# Mutational analysis of an antibody Fv designed against UPF0248 protein ENU69_11220

The starting design is an antibody Fv, with a heavy chain (HC) and a light chain (LC), that has no reliably predicted placement on its target, UPF0248 protein ENU69_11220 from a Candidatus Bathyarchaeota archaeon. All structures and binding outcomes here come from computation, not experiment.

Target sequence: MGRLRIRDILNEIKWSGKYRISDIEIYFISRDHRNNVEKVLFTDISELRPGSIIIRKNHEEKYIPHHRIVRIAKISGEVIWSKQST

Starting design: VH: EVQLVESGGGLVQPGGSLRLSCVASGLTFGNYAMSWVRQAPGKGLEWVSAIEDSDGRTYYSDSVKGRFTISRDSSMNTLYLQMDSLRVEDTAVYFCARSLPSYPSNTVPLQHPLAYWGQGTLVTVSS VL: QSVVTQPPSVSAAPGQKVTISCSGGSFLGYGGLVSWYQQLPGTAPKLLIYDNDERASGIPDRFSGSKSGTSATLDITGLQTGDEADYYCGTWDIFRDRWVFGGGTKLTVL

This is the structural model for those sequences.
């Protein structure tokens, strides 16, 4: 069984009705020189694009390419998608 | 200066329980994490559990999930580890450790190093 | 066993250099920051290096760290007998929500 693309996972979360989206976090590699991992809530996404997401929080917008996303999980810790298989 | 003092270690039989405490003083402001790290006699460091300061999320190693519970009392600056269903393999010195603070709130606090350590408390589980 | 590998021991004479490696966790390629800890006999660990290459307060500059890909190193130059200790690397595994220490390296100064 092949893995779903991150685009397909994000759209399933938003549109399928299977998820409580207020409980979903997205983890991504920061663009800063240390490459720290950052997290945002799924509800902070203002736009799903074919190769990226747009985050809006505190009147700031941030462009996150899909390849910088490393993990999508519920706040409980249940993993929905991970760049590294477990 | 941050100082961490563990207590509550002792001798207990397999299947028993203990509660460890770690009192922190000299606190700095910030988003940080607290951890328990153990070291069996003659062995290396093994991370046990952590709690994030900001939202209280807890994390456990697979070896202790379901048996140990980390918590804290923010009014007393005290970290706890409730250890239930103890096994001989849990015999170790248990250290309390605190990360460097992180800013802003978007960072993952547990990726920051364990900067402050207590001197440890010995737990011996013996039949 | 640790998912992050260190040599079990290293040795060198006073004044020489040793290098201790820390490798094998693929999560290190995804923003994992490495820290290094010194544990002198009978004492608690002490932070030496954090964020791959930053020295902790009070640590002399003969201790240095680096990271490339999924591998990190601790270099100790000008070796002193007081450097005899166990050394550990540590990092957070974002994929499994756990902190990981390497297995430790015993440094002997001959």
């Amino acid at each position: 069984m092949g893995r779903l693309r991150i685009r397909d996972i994000l759209n399933e979360i938003k549109w399928s009705g299977k998820y409580r989206i207020s409980d979903i976090e997205i983890y991504f590699i920061s663009r800063d020189h240390r490459n720290n991992v950052e997290k945002v809530l799924f509800t902070d996404i203002s736009e799903l694009r074919p190769g990226s997401i747009i985050i809006r929080k505190n009147h700031e917008e941030k462009y996150i390419p899909h390849h910088r996303i490393v993990r999508i999980a519920k706040i409980s810790g249940e993993v929905i998608w991970s760049k590294q298989s477990t | 200066e941050v100082q961490l003092v563990e207590s509550g270690g002792g001798l207990v039989q397999p299947g028993g329980s203990l509660r460890l405490s770690c009192v922190a003083s000299g606190l700095t402001f910030g988003n940080y994490a607290m951890s328990w790290v153990r070291q069996a006699p003659g062995k290396g460091l093994e991370w046990v559990s952590a709690i994030e300061d900001s939202d209280g999320r807890t994390y456990y190693s697979d070896s202790v999930k379901g048996r140990f519970t980390i918590s804290r009392d923010s009014s007393m600056n005290t970290l706890y580890l409730q250890m239930d269903s103890l096994r001989v393999e849990d015999t170790a010195v248990y250290f309390c450790a605190r990360s460097l603070p992180s800013y802003p709130s978007n960072t993952v606090p547990l990726q920051h190093p364990l900067a402050y350590w207590g001197q440890g408390t010995l737990v011996t589980v013996s039949s | 066993q640790s998912v992050v590998t260190q040599p079990p021991s290293v040795s060198a004479a006073p004044g020489q250099k040793v290098t201790i490696s820390c490798s094998g966790g693929s999560f290190l390629g995804y923003g994992g920051l490495v820290s290094w800890y010194q544990q002198l006999p009978g004492t608690a660990p002490k932070l030496l290096i954090y964020d791959n290459d930053e020295r902790a307060s009070g640590i002399p500059d003969r201790f240095s760290g680096s990271k490339s890909g999924t591998s990190a190193t601790l270099d100790i130059t000008g070796l002193q007998t007081g450097d005899e200790a166990d050394y550990y690397c540590g990092t957070w595994d974002i994929f499994r929500d756990r902190w990981v220490f390497g297995g430790g390296t015993k440094l002997t100064v001959l």

Residues are numbered sequentially along each chain, and those labelled HC or LC belong to the antibody. Each variant is built on, and compared with, the best design so far, termed the parent sequence.

## LC F95P

It seems from the prediction that LC F95P, placed in the parent sequence, is unfavorable to binding. Proline removes an aromatic ring from CDR-L3 and constrains its backbone, but neither design docks convincingly, so no contact can be blamed.

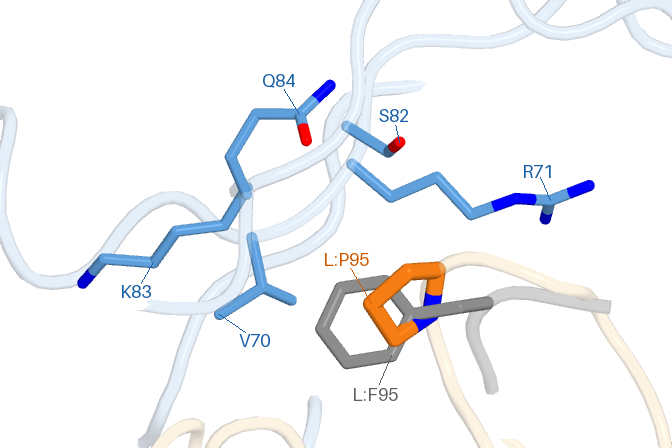
LC F95P near target V70, R71 and S82–Q84, with the old side chain gray, the new one orange and the target blue. These views use one predicted model apiece and draw its polar contacts as dashes; the description keeps to bonds found in a majority of the models.

## HC D55Q, HC Q111S and LC D97G

As a result of HC D55Q, HC Q111S and LC D97G, predicted affinity falls. Together they remove negative charge from CDR-H2 and CDR-L3 and shorten a polar side chain in CDR-H3. The pose remains uncertain, and their effects cannot be separated.

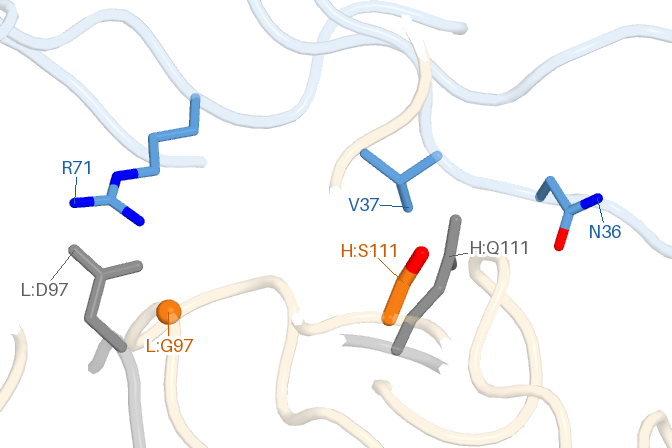
HC Q111S and LC D97G with target N36, V37 and R71.

## LC Y30D, F95Y and D97G

Benchmarked against the parent sequence, the LC Y30D, F95Y and D97G variant ranks lower for predicted binding. CDR-L1 trades a ring for an acid, while CDR-L3 gains a hydroxyl and loses an acid. No dependable interface emerges to explain the decline.

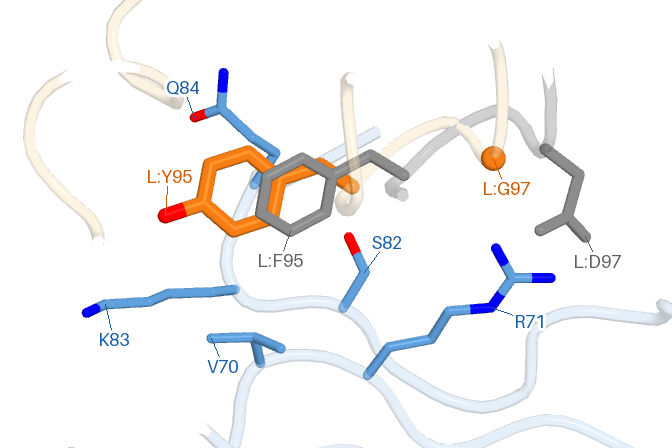
LC F95Y and D97G with target V70, R71 and S82–Q84.

## HC V108M, LC L33Q and LC I94D

Were the binder to take on HC V108M, LC L33Q and LC I94D, the expected result would be weaker binding. The HC side chain lengthens, and the LC side chains turn from hydrophobic to polar. Lost nonpolar surface may matter, although the placement is too uncertain to tell.

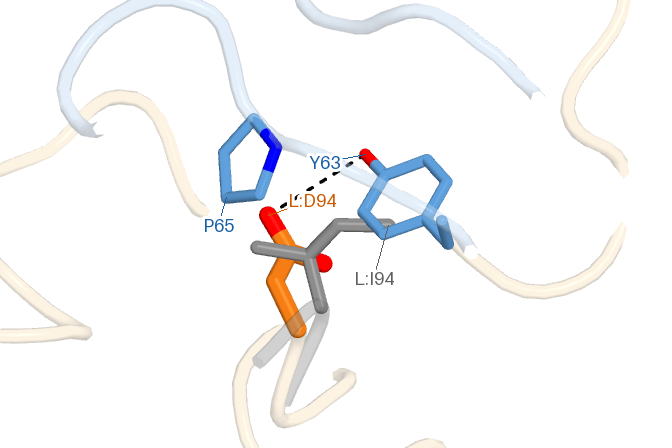
LC I94D near target Y63 and P65, with the old binder laid onto the new pose.

## HC T107L

Variant HC T107L behaves in the model as a compromised binder. A small polar CDR-H3 residue becomes larger and hydrophobic, and the complex still lacks a credible pose from which to infer a cause.

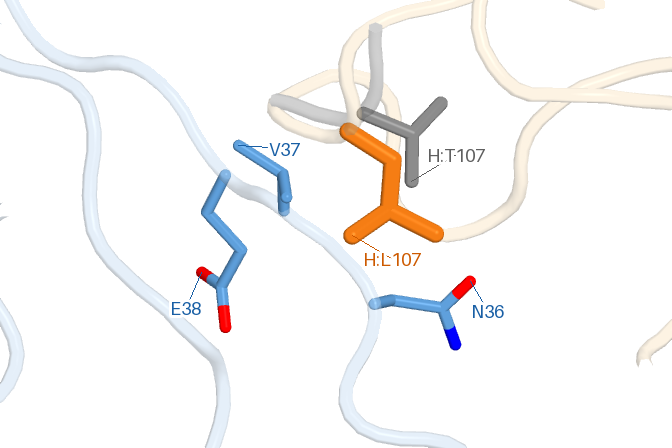
HC T107L with target N36, V37 and E38.

## LC F95Y

It seems that LC F95Y alone is unfavorable to predicted binding. With proline also faring worse, phenylalanine appears preferred at this CDR-L3 position, though the unresolved pose does not reveal why an added hydroxyl is costly.

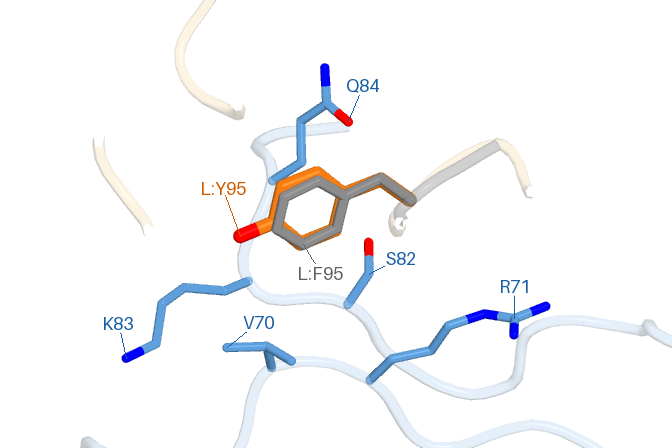
LC F95Y with target V70, R71 and S82–Q84.

## HC Q111N

As a result of HC Q111N, predicted affinity rises. The complex now has a credible pose, in which HC N111 of CDR-H3 hydrogen-bonds to target N36, a loop residue. Asparagine retains glutamine's amide on a shorter, less flexible side chain, which plausibly positions it better for this partner. The variant becomes the parent sequence.

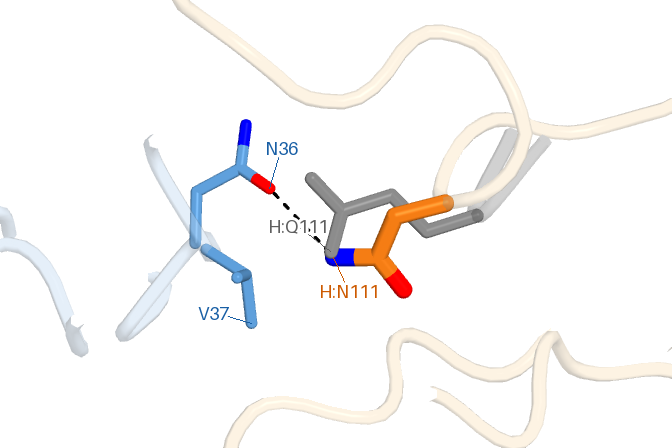
HC Q111N with target N36 and V37.

## HC H112L

Benchmarked against the parent sequence, HC H112L ranks lower for predicted binding. The neighboring CDR-H3 residue HC H112 also hydrogen-bonds to target N36, which a leucine side chain cannot do, and the pose becomes uncertain again. In this background, the histidine may help hold the loop in place.

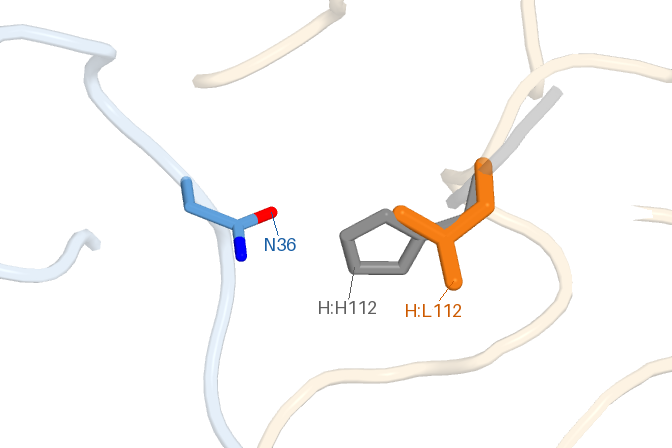
HC H112L with target N36.

## HC D53S and N106T

Were the binder to take on HC D53S and N106T, the predicted result would be improved binding. HC position 53, in CDR-H2, makes no stable target contact with either residue. In CDR-H3, HC T106 preserves the asparagine's hydrogen bond to target E38 and its backbone pairing with target K39, while adding packing against target E38 and V40.

HC V108 gains packing on target E38 but loses its backbone bond to target V37, and LC F95 leaves target K83. Threonine's β-branched shape and methyl group may suit this target strand, although neither mutation is tested alone. Both are carried forward.

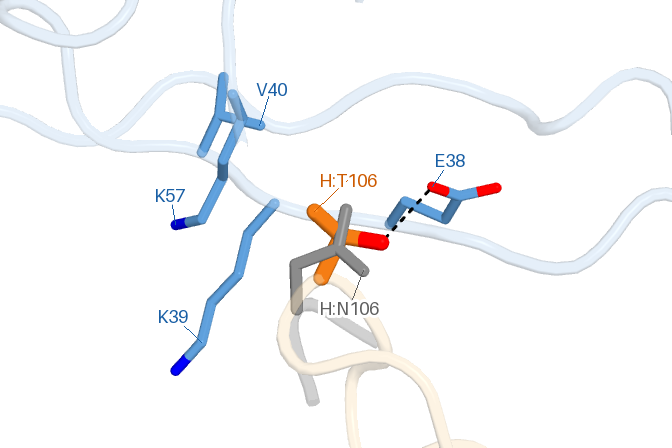
HC N106T with target E38, K39, V40 and K57.

## HC P109I, HC H112L and LC W99R

Variant HC P109I, HC H112L and LC W99R behaves computationally as an improved binder. The contacts do not explain this. HC position 109 and LC position 99 engage the target neither before nor after, HC L112 gives up the histidine's bond to target N36, and HC E52 loses a salt bridge with target K39.

HC H112 is evidently dispensable in this setting, perhaps because the accompanying mutations or the previous pair compensate. All three enter the parent sequence.

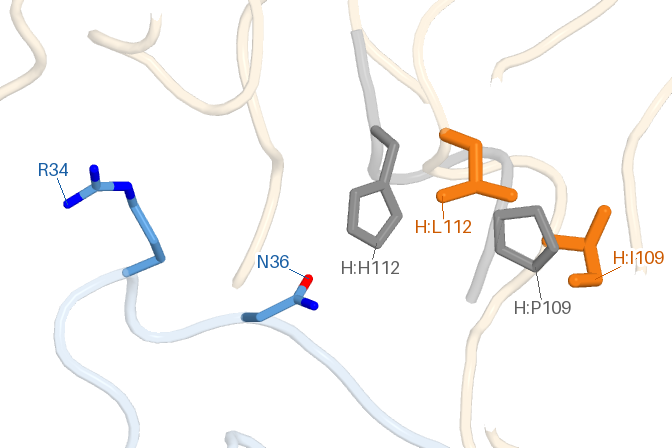
HC H112L and P109I with target R34 and N36.

## HC T106D, LC Y30L and LC D51E

It seems that HC T106D, LC Y30L and LC D51E together are strongly unfavorable to predicted binding. HC D106 keeps the packing on target E38 and backbone pairing with target K39, and adds a hydrogen bond to target H33 and a salt bridge with target K62. However, it also places negative charge beside target E38. LC L30 packs on target K83 as tyrosine does, while LC E51 exchanges packing and a backbone hydrogen bond at target R34 for a salt bridge.

Elsewhere, CDR-H3 gains contacts with target N35, but HC N111 loses target N36, HC V108 loses target K39 and LC I94 loses target V37. Charge repulsion and this rearrangement plausibly outweigh the new bonds, though no single mutation is isolated.

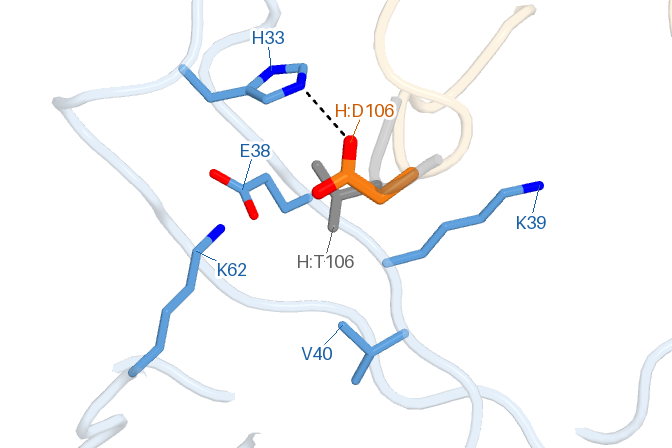
HC T106D with target H33, E38, K39, V40 and K62.

## HC T106D, HC N111D and LC F27Y

As a result of HC T106D, HC N111D and LC F27Y, predicted affinity drops sharply. No reliable pose remains. In the parent sequence, HC T106 lies against target E38 and K39, HC N111 bonds to target N36, and LC F27 only grazes target Q84. The recurrence of HC D106 again suggests repulsion from target E38, but losing the amide donor of HC N111 could also contribute.

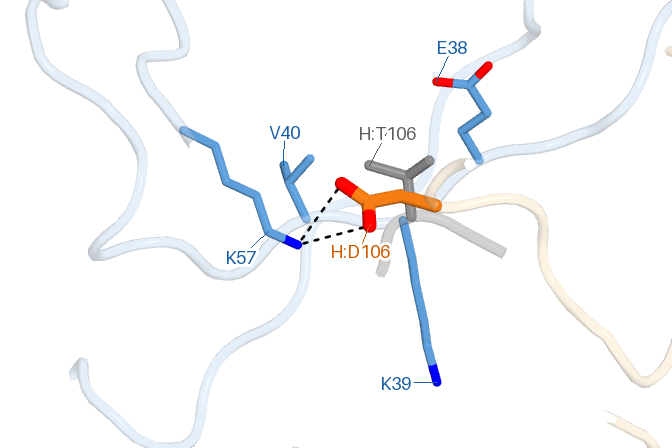
HC T106D with target E38, K39, V40 and K57.

## HC P104N

Benchmarked against the parent sequence, HC P104N ranks higher for predicted binding. Neither residue makes a persistent target contact, although LC F95 now packs on target V70. The benefit is presumably indirect, with removal of proline perhaps letting CDR-H3 settle more favorably. The mutation is retained.

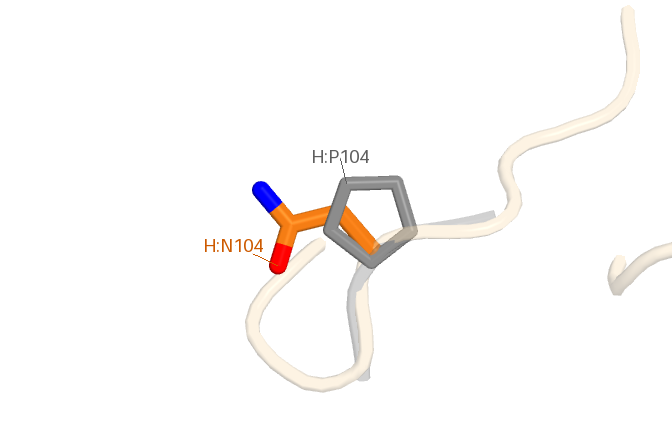
HC P104N, with no target residue close enough to be drawn.

## LC G31Y

Were the binder to take on LC G31Y, the modelled result would be a loss of binding strength. The CDR-L1 glycine lightly brushes target I29 and N35–V37, whereas tyrosine packs on target I29 and V70. Meanwhile, LC S26 loses its hydrogen bond to target Q84, LC Y30 leaves target K83, and the salt bridge with target R34 passes from LC D51 to LC D53. The ring appears to make its contacts by displacing the surrounding loop.

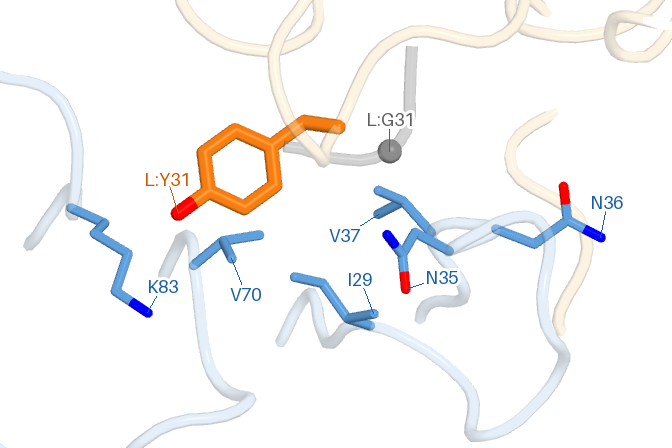
LC G31Y with target I29, N35, N36, V37, V70 and K83.

## LC N52S

Variant LC N52S behaves in the prediction as roughly equivalent to the parent sequence. The CDR-L2 asparagine only skims target R34, and serine makes no lasting contact. LC D53 and LC E54 replace LC D51 in salt bridges with that arginine, suggesting that nearby acids can stand in for one another. The parent sequence is kept.

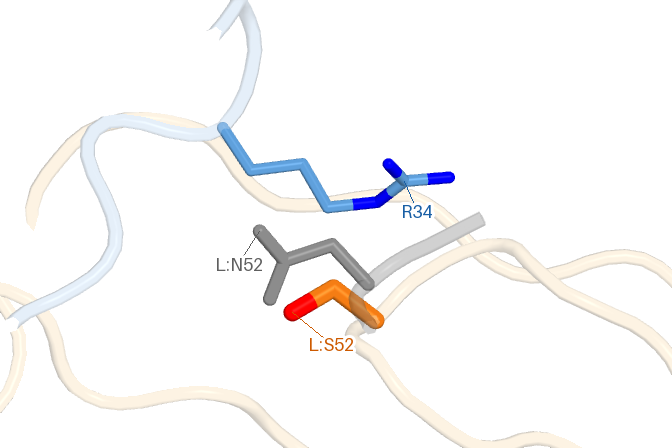
LC N52S with target R34.

## The resulting design and the target's preferences

The best design carries HC D53S, P104N, N106T, P109I, Q111N and H112L, together with LC W99R. Its predicted binding is far better than that of the starting design, and its interface is modelled with moderate confidence.

Final design: VH: EVQLVESGGGLVQPGGSLRLSCVASGLTFGNYAMSWVRQAPGKGLEWVSAIESSDGRTYYSDSVKGRFTISRDSSMNTLYLQMDSLRVEDTAVYFCARSLPSYNSTTVILNLPLAYWGQGTLVTVSS VL: QSVVTQPPSVSAAPGQKVTISCSGGSFLGYGGLVSWYQQLPGTAPKLLIYDNDERASGIPDRFSGSKSGTSATLDITGLQTGDEADYYCGTWDIFRDRRVFGGGTKLTVL

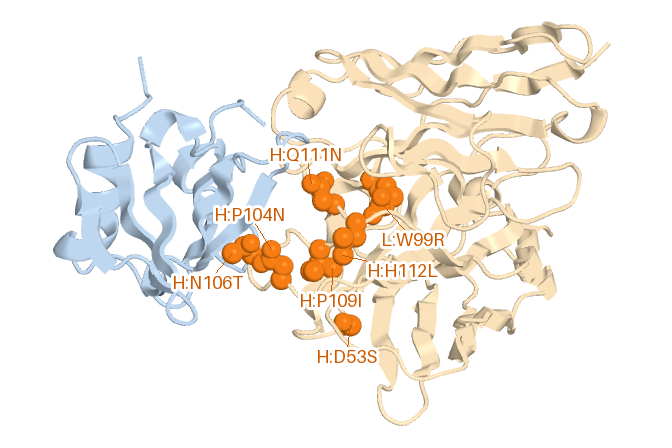
The whole final complex, with the target pale blue, the binder pale orange and side chains that differ from the start as orange spheres.

The predictions favor a CDR-H3 that follows target N36–V40. This calls for a short neutral amide at HC N111 to bond with target N36, a small uncharged polar residue at HC T106 to meet target E38 and pair with the K39 backbone, and a compact hydrophobe at HC V108 against target Y27 and V37–K39.

Around this core, the model pairs opposite charges: HC R57 with target E25, LC D51 with target R34 and LC D97 with target R71. Nonpolar and aromatic side chains supply packing, with LC L33 on target N36, LC I94 on V37, LC F95 on V70 and Q84, and LC Y30 on K83. LC S26 adds a hydrogen bond to target Q84. These assignments rest mostly on the modelled structure rather than on isolated mutations.

The predictions argue against a bulky ring at LC position 31 and, less firmly, an acid at HC position 106 beside target E38. Leucine at HC position 107 and proline or tyrosine at LC position 95 are also disfavored, though tested only in the unsettled starting design. New contacts appear to offer little when they displace those already holding the target.